# Side-chain swaps in a minibinder against a DUF2314 protein

The target, from a Mesorhizobium DUF2314 domain-containing protein: MKLAVRSMMSLIMLACAPGSAGAQAANPNDDKPLMFATDDPEMATATAKALASLDEFLALAGTPPSGTDRFKLKVEVRDGDISEHFWVIPFQRTETGFVGILANEPAAVRNVVLGQNIEFTRDDISDWGYRRDGRQVGSFTVCVMFKRMSKEEADYLRDKSGYDC

The starting design, a 76-residue minibinder: MAELRVVELPKGEKFLVFRSNGAVFYRSFDTGDIYYENEKNVEEEELERLAKIFVNIIMDLLGIPVKNFELVEEEE

The two are predicted to dock like this:
């Protein structure tokens, strides 16, 4: 199945006089720490929150309460000197760790693909999440995105996505 | 610099907008259609990498999987 991503030339014509190129200094081929970087302080804080409560999450996932679903783990995958984090859903515990289905499209690593069943250990985990009565619980690393936009934008997106963070 | 925004057009339609490294990607909240603008003529490999990042943002925030996508030029 294909999904087409189309040029937005027509959309620009509908927006009255878009502003000139942003005034922010941009380094070519170099970005400030992105919301995906593991050395980003806000991301590190989010991961620390997730790991501090990981055992509680795993207990819930093993015996899911009524009204809960979509239990997922965020997993670091390494490919040489590059690493990337992926949501894994569904997942199961094994004798030596975990196994589950990679649910994000790899953008940097080349050793995994979307939909692949991957094996990993507790040391590879960087976040967790699930849904309770239609609301997102956990997903601390996703919540960082809301801090990087205006209050109005973040409130709209929280409402559309079911997040309370 | 990567930037994520929610933008409203004059007609009231809202988009999730991701801008990075000379390209911009948009997703309509109304239709789910995804668009892009290659503002600085970056190479196709980089456009595809950025598109994958945007698709992952959509999955992370909205829970909507975007699979097997390809970039398509708008016809004039």
């Amino acid at each position: 199945m294909k999904l087409a991503v189309r040029s937005m030339m027509s959309l620009i014509m509908l927006a009255c006089a878009p502003g000139s190129a942003g005034a922010q200094a941009a380094n070519p081929n170099d970005d400030k720490p992105l919301m995906f970087a593991t050395d980003d302080p806000e991301m590190a804080t989010a991961t620390a929150k997730a790991l501090a409560s990981l055992d509680e999450f795993l207990a819930l996932a093993g015996t899911p309460p009524s009204g809960t679903d979509r239990f997922k783990l965020k997993v670091e995958v390494r490919d040489g000197d590059i690493s990337e984090h992926f949501w894994v859903i569904p997942f199961q515990r094994t004798e030596t760790g975990f196994v589950g289905i990679l649910a994000n499209e790899p953008a940097a690593v080349r050793n995994v693909v979307l939909g692949q069943n991957i094996e990993f250990t507790r040391d590879d985990i960087s976040d967790w999440g699930y849904r309770r009565d239609g609301r997102q619980v956990g997903s601390f690393t996703v919540c960082v995105m809301f801090k990087r936009m205006s209050k109005e934008e973040a409130d709209y997106l929280r409402d559309k996505s079911g997040y309370d963070c | 610099m990567a930037e994520l925004r929610v933008v409203e057009l004059p007609k009231g339609e809202k988009f999730l907008v991701f801008r990075s490294n000379g390209a911009v990607f948009y997703r309509s909240f109304d239709t789910g259609d995804i668009y892009y603008e290659n503002e600085k003529n970056v190479e196709e490999e980089e456009l595809e990498r950025l598109a994958k990042i945007f698709v992952n943002i959509i999955m992370d925030l909205l829970g909507i999987p975007v699979k097997n996508f390809e970039l398509v030029e708008e016809e004039e």

The binder's strands pair with target residues L3 to M8. Its helix lies against target W87, N104 and a hydrophobic patch around M145, while its first two strands meet target E153, Y156 and L157. Nothing here is measured in a laboratory: every structure and outcome is a computed prediction. Each mutant changes the current lead, which at first is the starting design.

(1) N68P replaces a loop asparagine that touches target K2 and shares a backbone hydrogen bond with L3. The swap is likely a wash and is not kept. Proline retains the bond but loses the K2 contact, which therefore seems to matter little.

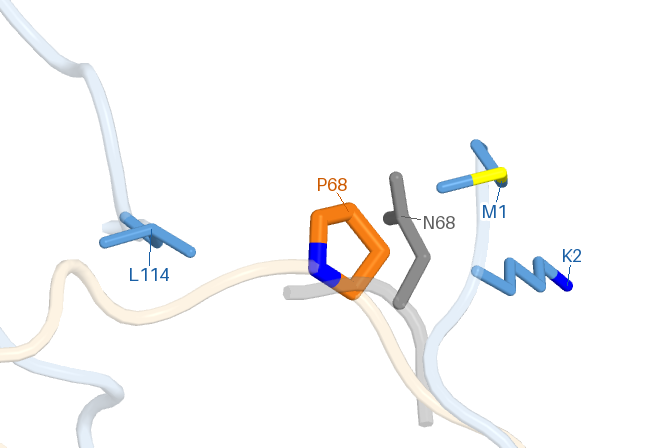
N68P near target M1, K2 and L114, with the old side chain gray, the new one orange and target residues blue. In every panel, a dashed line is a polar contact in that particular model; the text follows the consensus of the predictions, so the two can differ.

(2) M1T and V72D change a residue whose backbone bonds to target D31 and a strand valine resting against target A4. If the binder takes on both, its engagement will likely be impaired. T1 makes no lasting contact, and D72 keeps its backbone pairing with target V5 but leaves A4. A carboxylate may suit that nonpolar neighbor poorly, although either swap could be responsible.

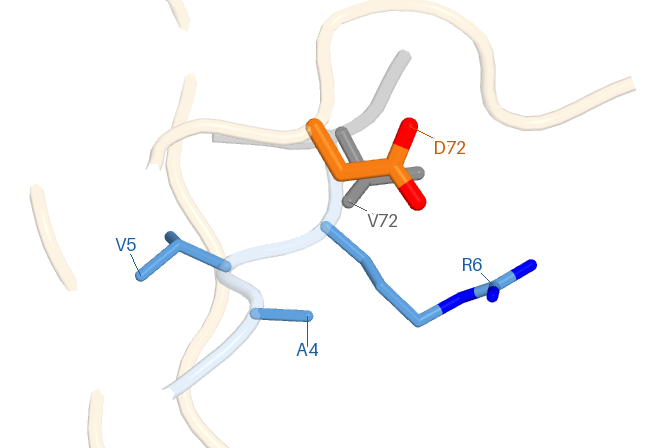
V72D beside target A4, V5 and R6.

(3) S20D and F25V alter two strand residues: the serine grazes target D31, and the phenylalanine has no regular target partner. With these swaps, the binder is predicted to hold less firmly. Neither new residue settles against the target, so the contacts leave the loss unexplained. Repulsion from target D31 or looser packing within the binder is possible.

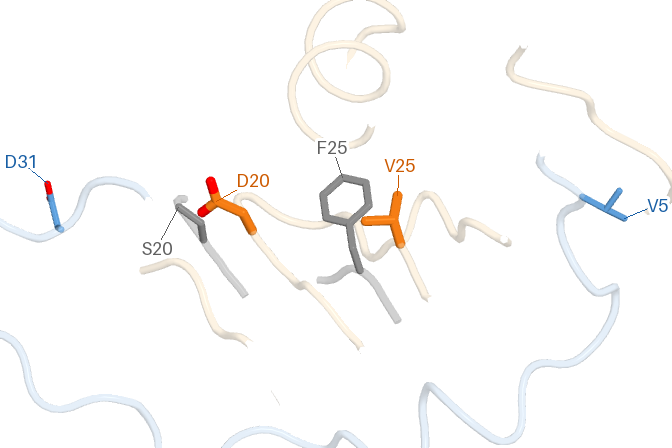
S20D and F25V with target V5 and D31.

(4) R5L replaces a first-strand arginine that forms a salt bridge with target E153. It is likely a setback. Leucine still touches E153, but the binder shifts position. The probable cause is the missing charge pair, which a hydrocarbon cannot supply.

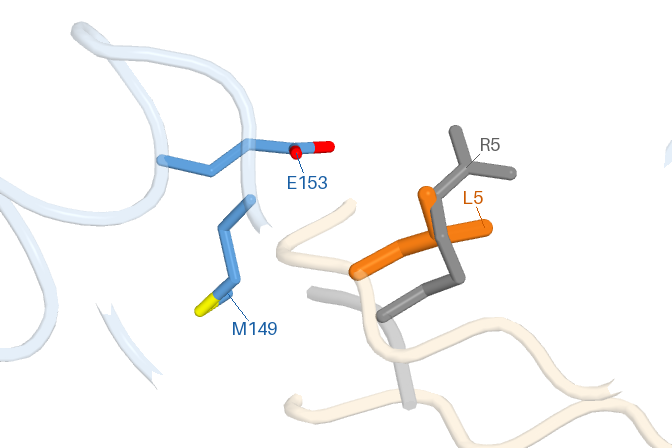
R5L near target M149 and E153.

(5) M59Y and L61W enlarge two helix residues. M59 brushes target A103 and N104, while L61 sits among target V142, M145, F146 and L157. With both in place, engagement will likely be impaired. Y59 reaches target W87 and A103, and W61 keeps the leucine's partners, but binder L16, I57 and D60 lose contacts with that same patch. This suggests crowding, though this mutant alone cannot separate the swaps.

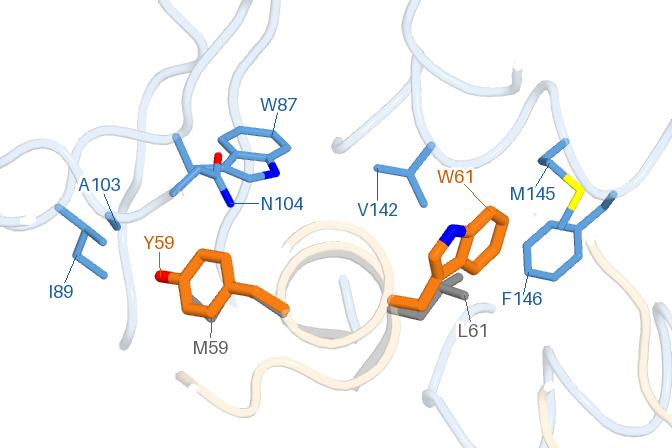
M59Y and L61W among target W87, A103, V142, M145 and F146.

(6) F69Y adds a hydroxyl to a strand ring lying against target L3 and V5. The binder is expected to hold about as firmly, and the current lead stays. Y69 loses both contacts, while binder R19 meets target C16. The ring's packing may be dispensable, or offset elsewhere.

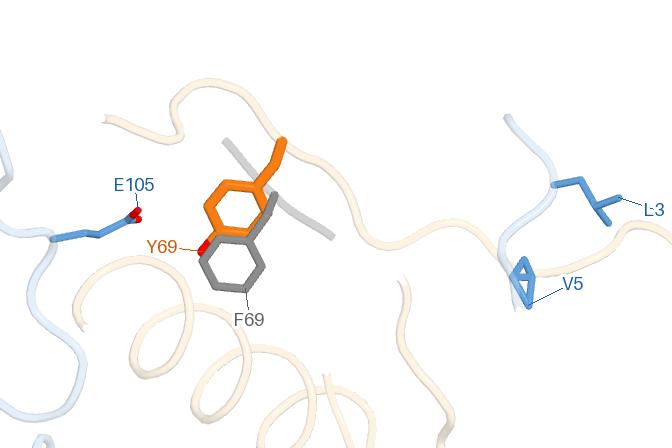
F69Y with target L3, V5 and E105.

(7) D60Y replaces a helix aspartate that hydrogen-bonds to target W87 and N104, touches V142 and bonds through its backbone to Y163. It is likely a severe setback. Tyrosine bonds to target K74 and T141 and lies against W87 and V142, but the original hydrogen bonds disappear. The small carboxylate apparently fits a polar network that the bulky ring cannot reproduce.

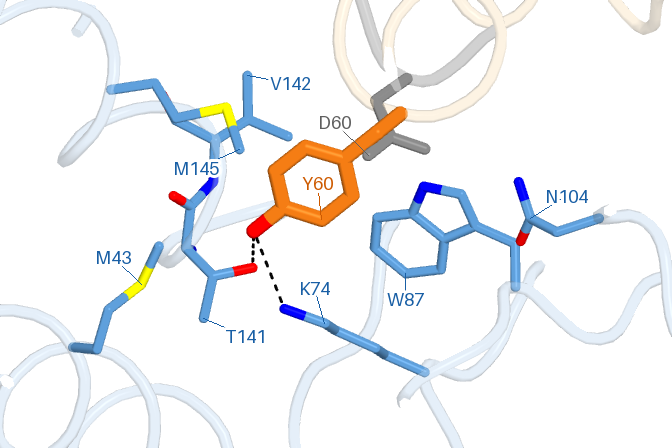
D60Y among target K74, W87, N104, T141 and V142.

(8) R5I again replaces the arginine paired with target E153. If the binder takes it on, engagement will likely be greatly impaired. Isoleucine touches E153 without a salt bridge, as leucine does, which again points to the lost charge pair. Binder I57, L61 and L62 also lose packing, perhaps explaining the larger penalty.

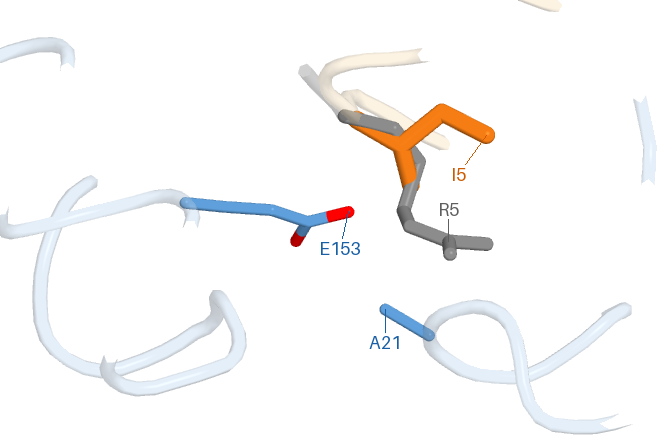
R5I with target A21 and E153.

(9) M59Y, now alone, replaces the methionine that skims target A103 and N104. The binder is predicted to hold more firmly, and this mutant becomes the current lead. Y59 lies against target W87 and A103, where a broad, rigid ring probably covers the surface better than a flexible chain. By comparison, L61W appears to be the harmful swap in mutant 5.

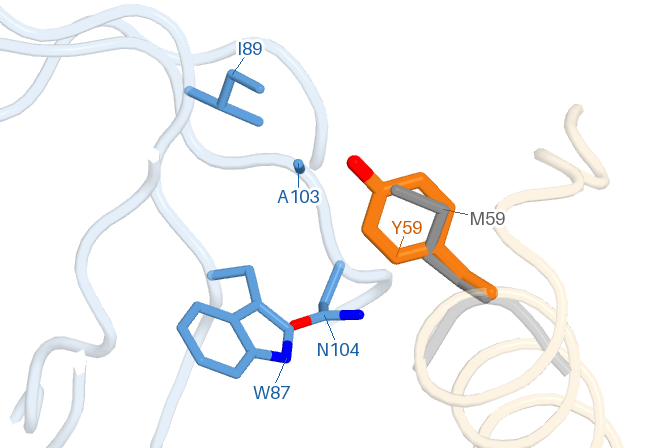
M59Y beside target W87, I89, A103 and N104.

(10) L16A shortens a second-strand leucine that touches target L157. It is likely a major setback. Alanine no longer reaches the target, the binder shifts, and its D60 loses the hydrogen bond to target N104. The leucine plausibly acts as a hydrophobic support that positions the rest of the interface.

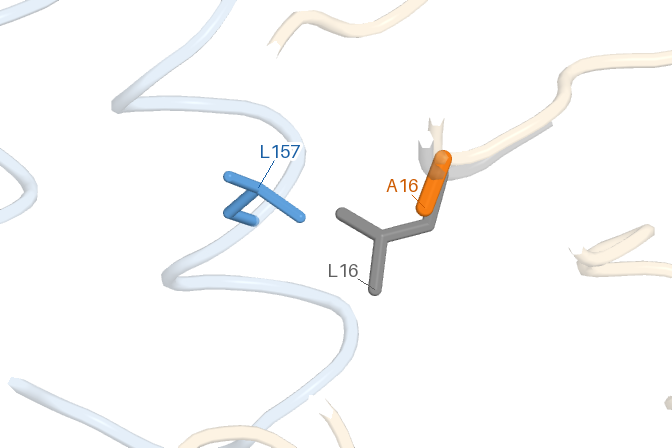
L16A opposite target L157.

(11) E37L changes a strand glutamate that grazes target M8 and M13, and G63D changes a loop glycine with no lasting target contact. Engagement will likely be preserved, and neither swap is kept. L37 meets M8, while D63 forms salt bridges with target R70, K72 and R131 and a hydrogen bond with Q136. The binder also moves, breaking its D60 bond to target N104, which may cancel these gains.

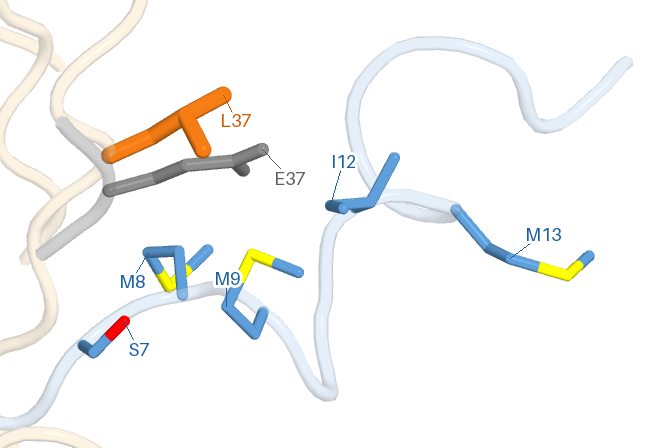
E37L near target M8, I12 and M13.

(12) R5K changes the partner of target E153, and V66T changes a loop valine touching target L3. The binder is expected to hold less firmly. It shifts, and T66 moves against target E105 and L114. K5 forms no salt bridge despite its charge, which fits the other losses at position 5, although V66T may contribute.

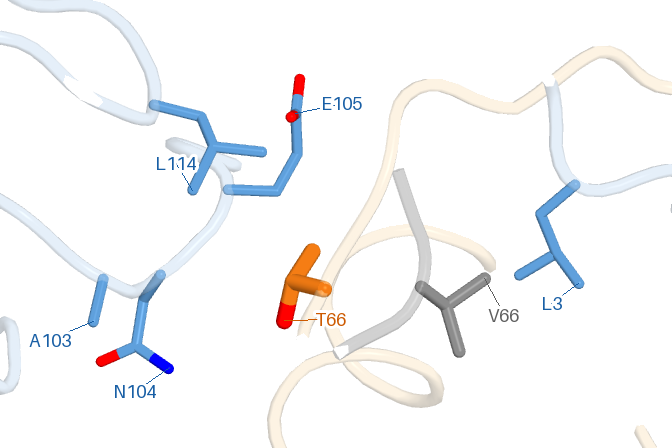
V66T with target L3, E105 and L114.

(13) E37K reverses the charge of the glutamate at the edge of target M8 and M13. It is likely a wash and is set aside. Lysine rests against M8, as leucine does, and the binder shifts. This position appears tolerant of quite different chemistries.

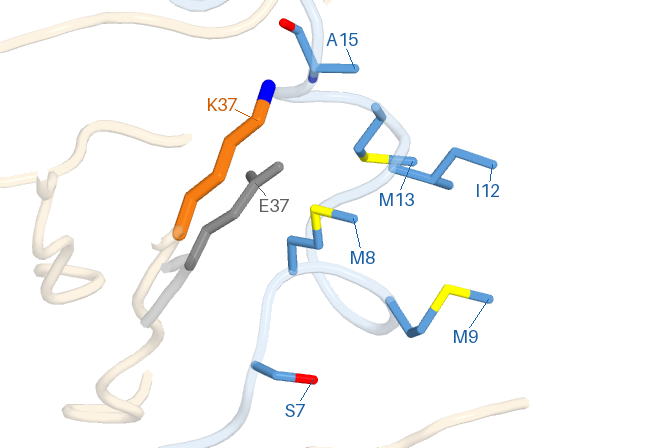
E37K near target M8, I12 and M13.

(14) N21K alters a loop residue that brushes target D30, and I53V trims a helix residue lightly touching target L34 and A107. With both, engagement will likely be about the same, so the current lead stands. In a shifted pose, K21 touches D30 and forms a salt bridge with target D31, while V53 still grazes A107. The new charge pair may only repay the cost of displacing water.

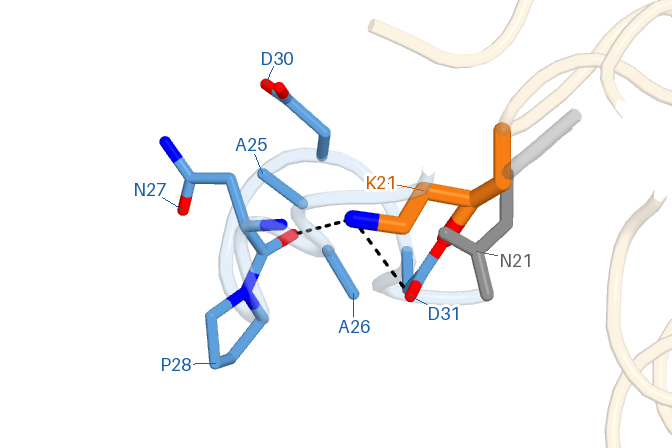
N21K beside target D30 and D31.

(15) E74Q neutralizes a loop glutamate that skims target S7 and M8. The binder is predicted to hold just as firmly, and the swap is not carried forward. Q74 only brushes target R6, S7 and M8, suggesting that the charge contributes little in this pose.

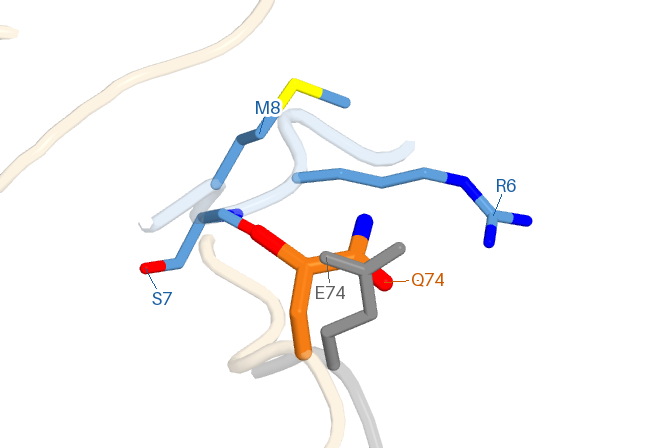
E74Q beside target R6, S7 and M8.

(16) I57F enlarges a helix residue touching target M145, and V66S replaces the loop valine against target L3. The pair is likely an improvement and becomes the current lead. F57 stays on M145, while S66 hydrogen-bonds to target N104 and the backbone of A103. The binder repositions: its I53 meets target M35 and its V55 meets target L3, but Y59 leaves target W87 and A103. Serine may anchor the loop while phenylalanine fills more hydrophobic space, but neither can be credited alone.

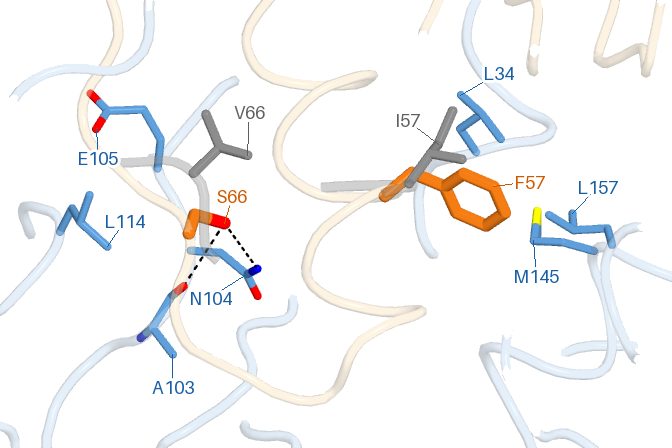
I57F and V66S near target A103, N104 and M145, with the old binder laid onto the new pose.

The best design is mutant 16, which carries I57F, M59Y and V66S and is predicted to engage the target far better than the starting design, with a confidently modelled interface.

Its sequence: MAELRVVELPKGEKFLVFRSNGAVFYRSFDTGDIYYENEKNVEEEELERLAKIFVNFIYDLLGIPSKNFELVEEEE

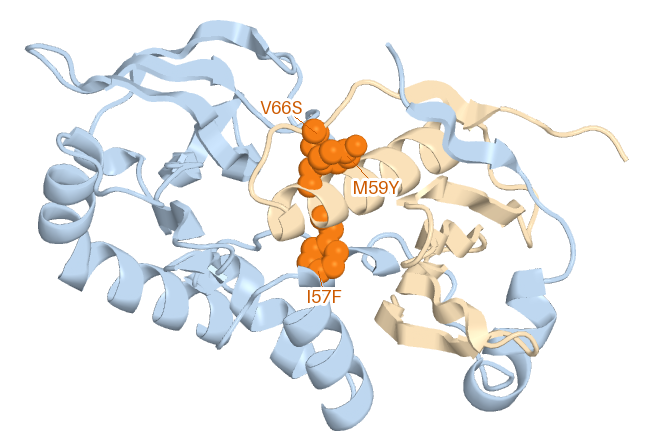
The final complex, with the target pale blue, the binder pale orange and side chains that differ from the start as orange spheres.

The predictions favor a binder whose strands pair with target L3 to M8 through I34, Y36, E70 and V72. They favor arginine at binder position 5 for target E153, leucine at 16 for target L157, aspartate at 60 beside target W87 and N104, and leucine at 61 in the hydrophobic patch. Tyrosine is favored at 59, although its contacts do not persist in the final pose, and phenylalanine at 57 and serine at 66 are favored as a pair.

Extra contacts from binder positions 21, 37 and 63 bring no predicted gain in the combinations tried. The changes to avoid, on these predictions, are breaking the salt bridge at 5, shrinking the side chain at 16, and placing a bulky ring at 60 or 61. The pairs M1T with V72D and S20D with F25V are also disfavored.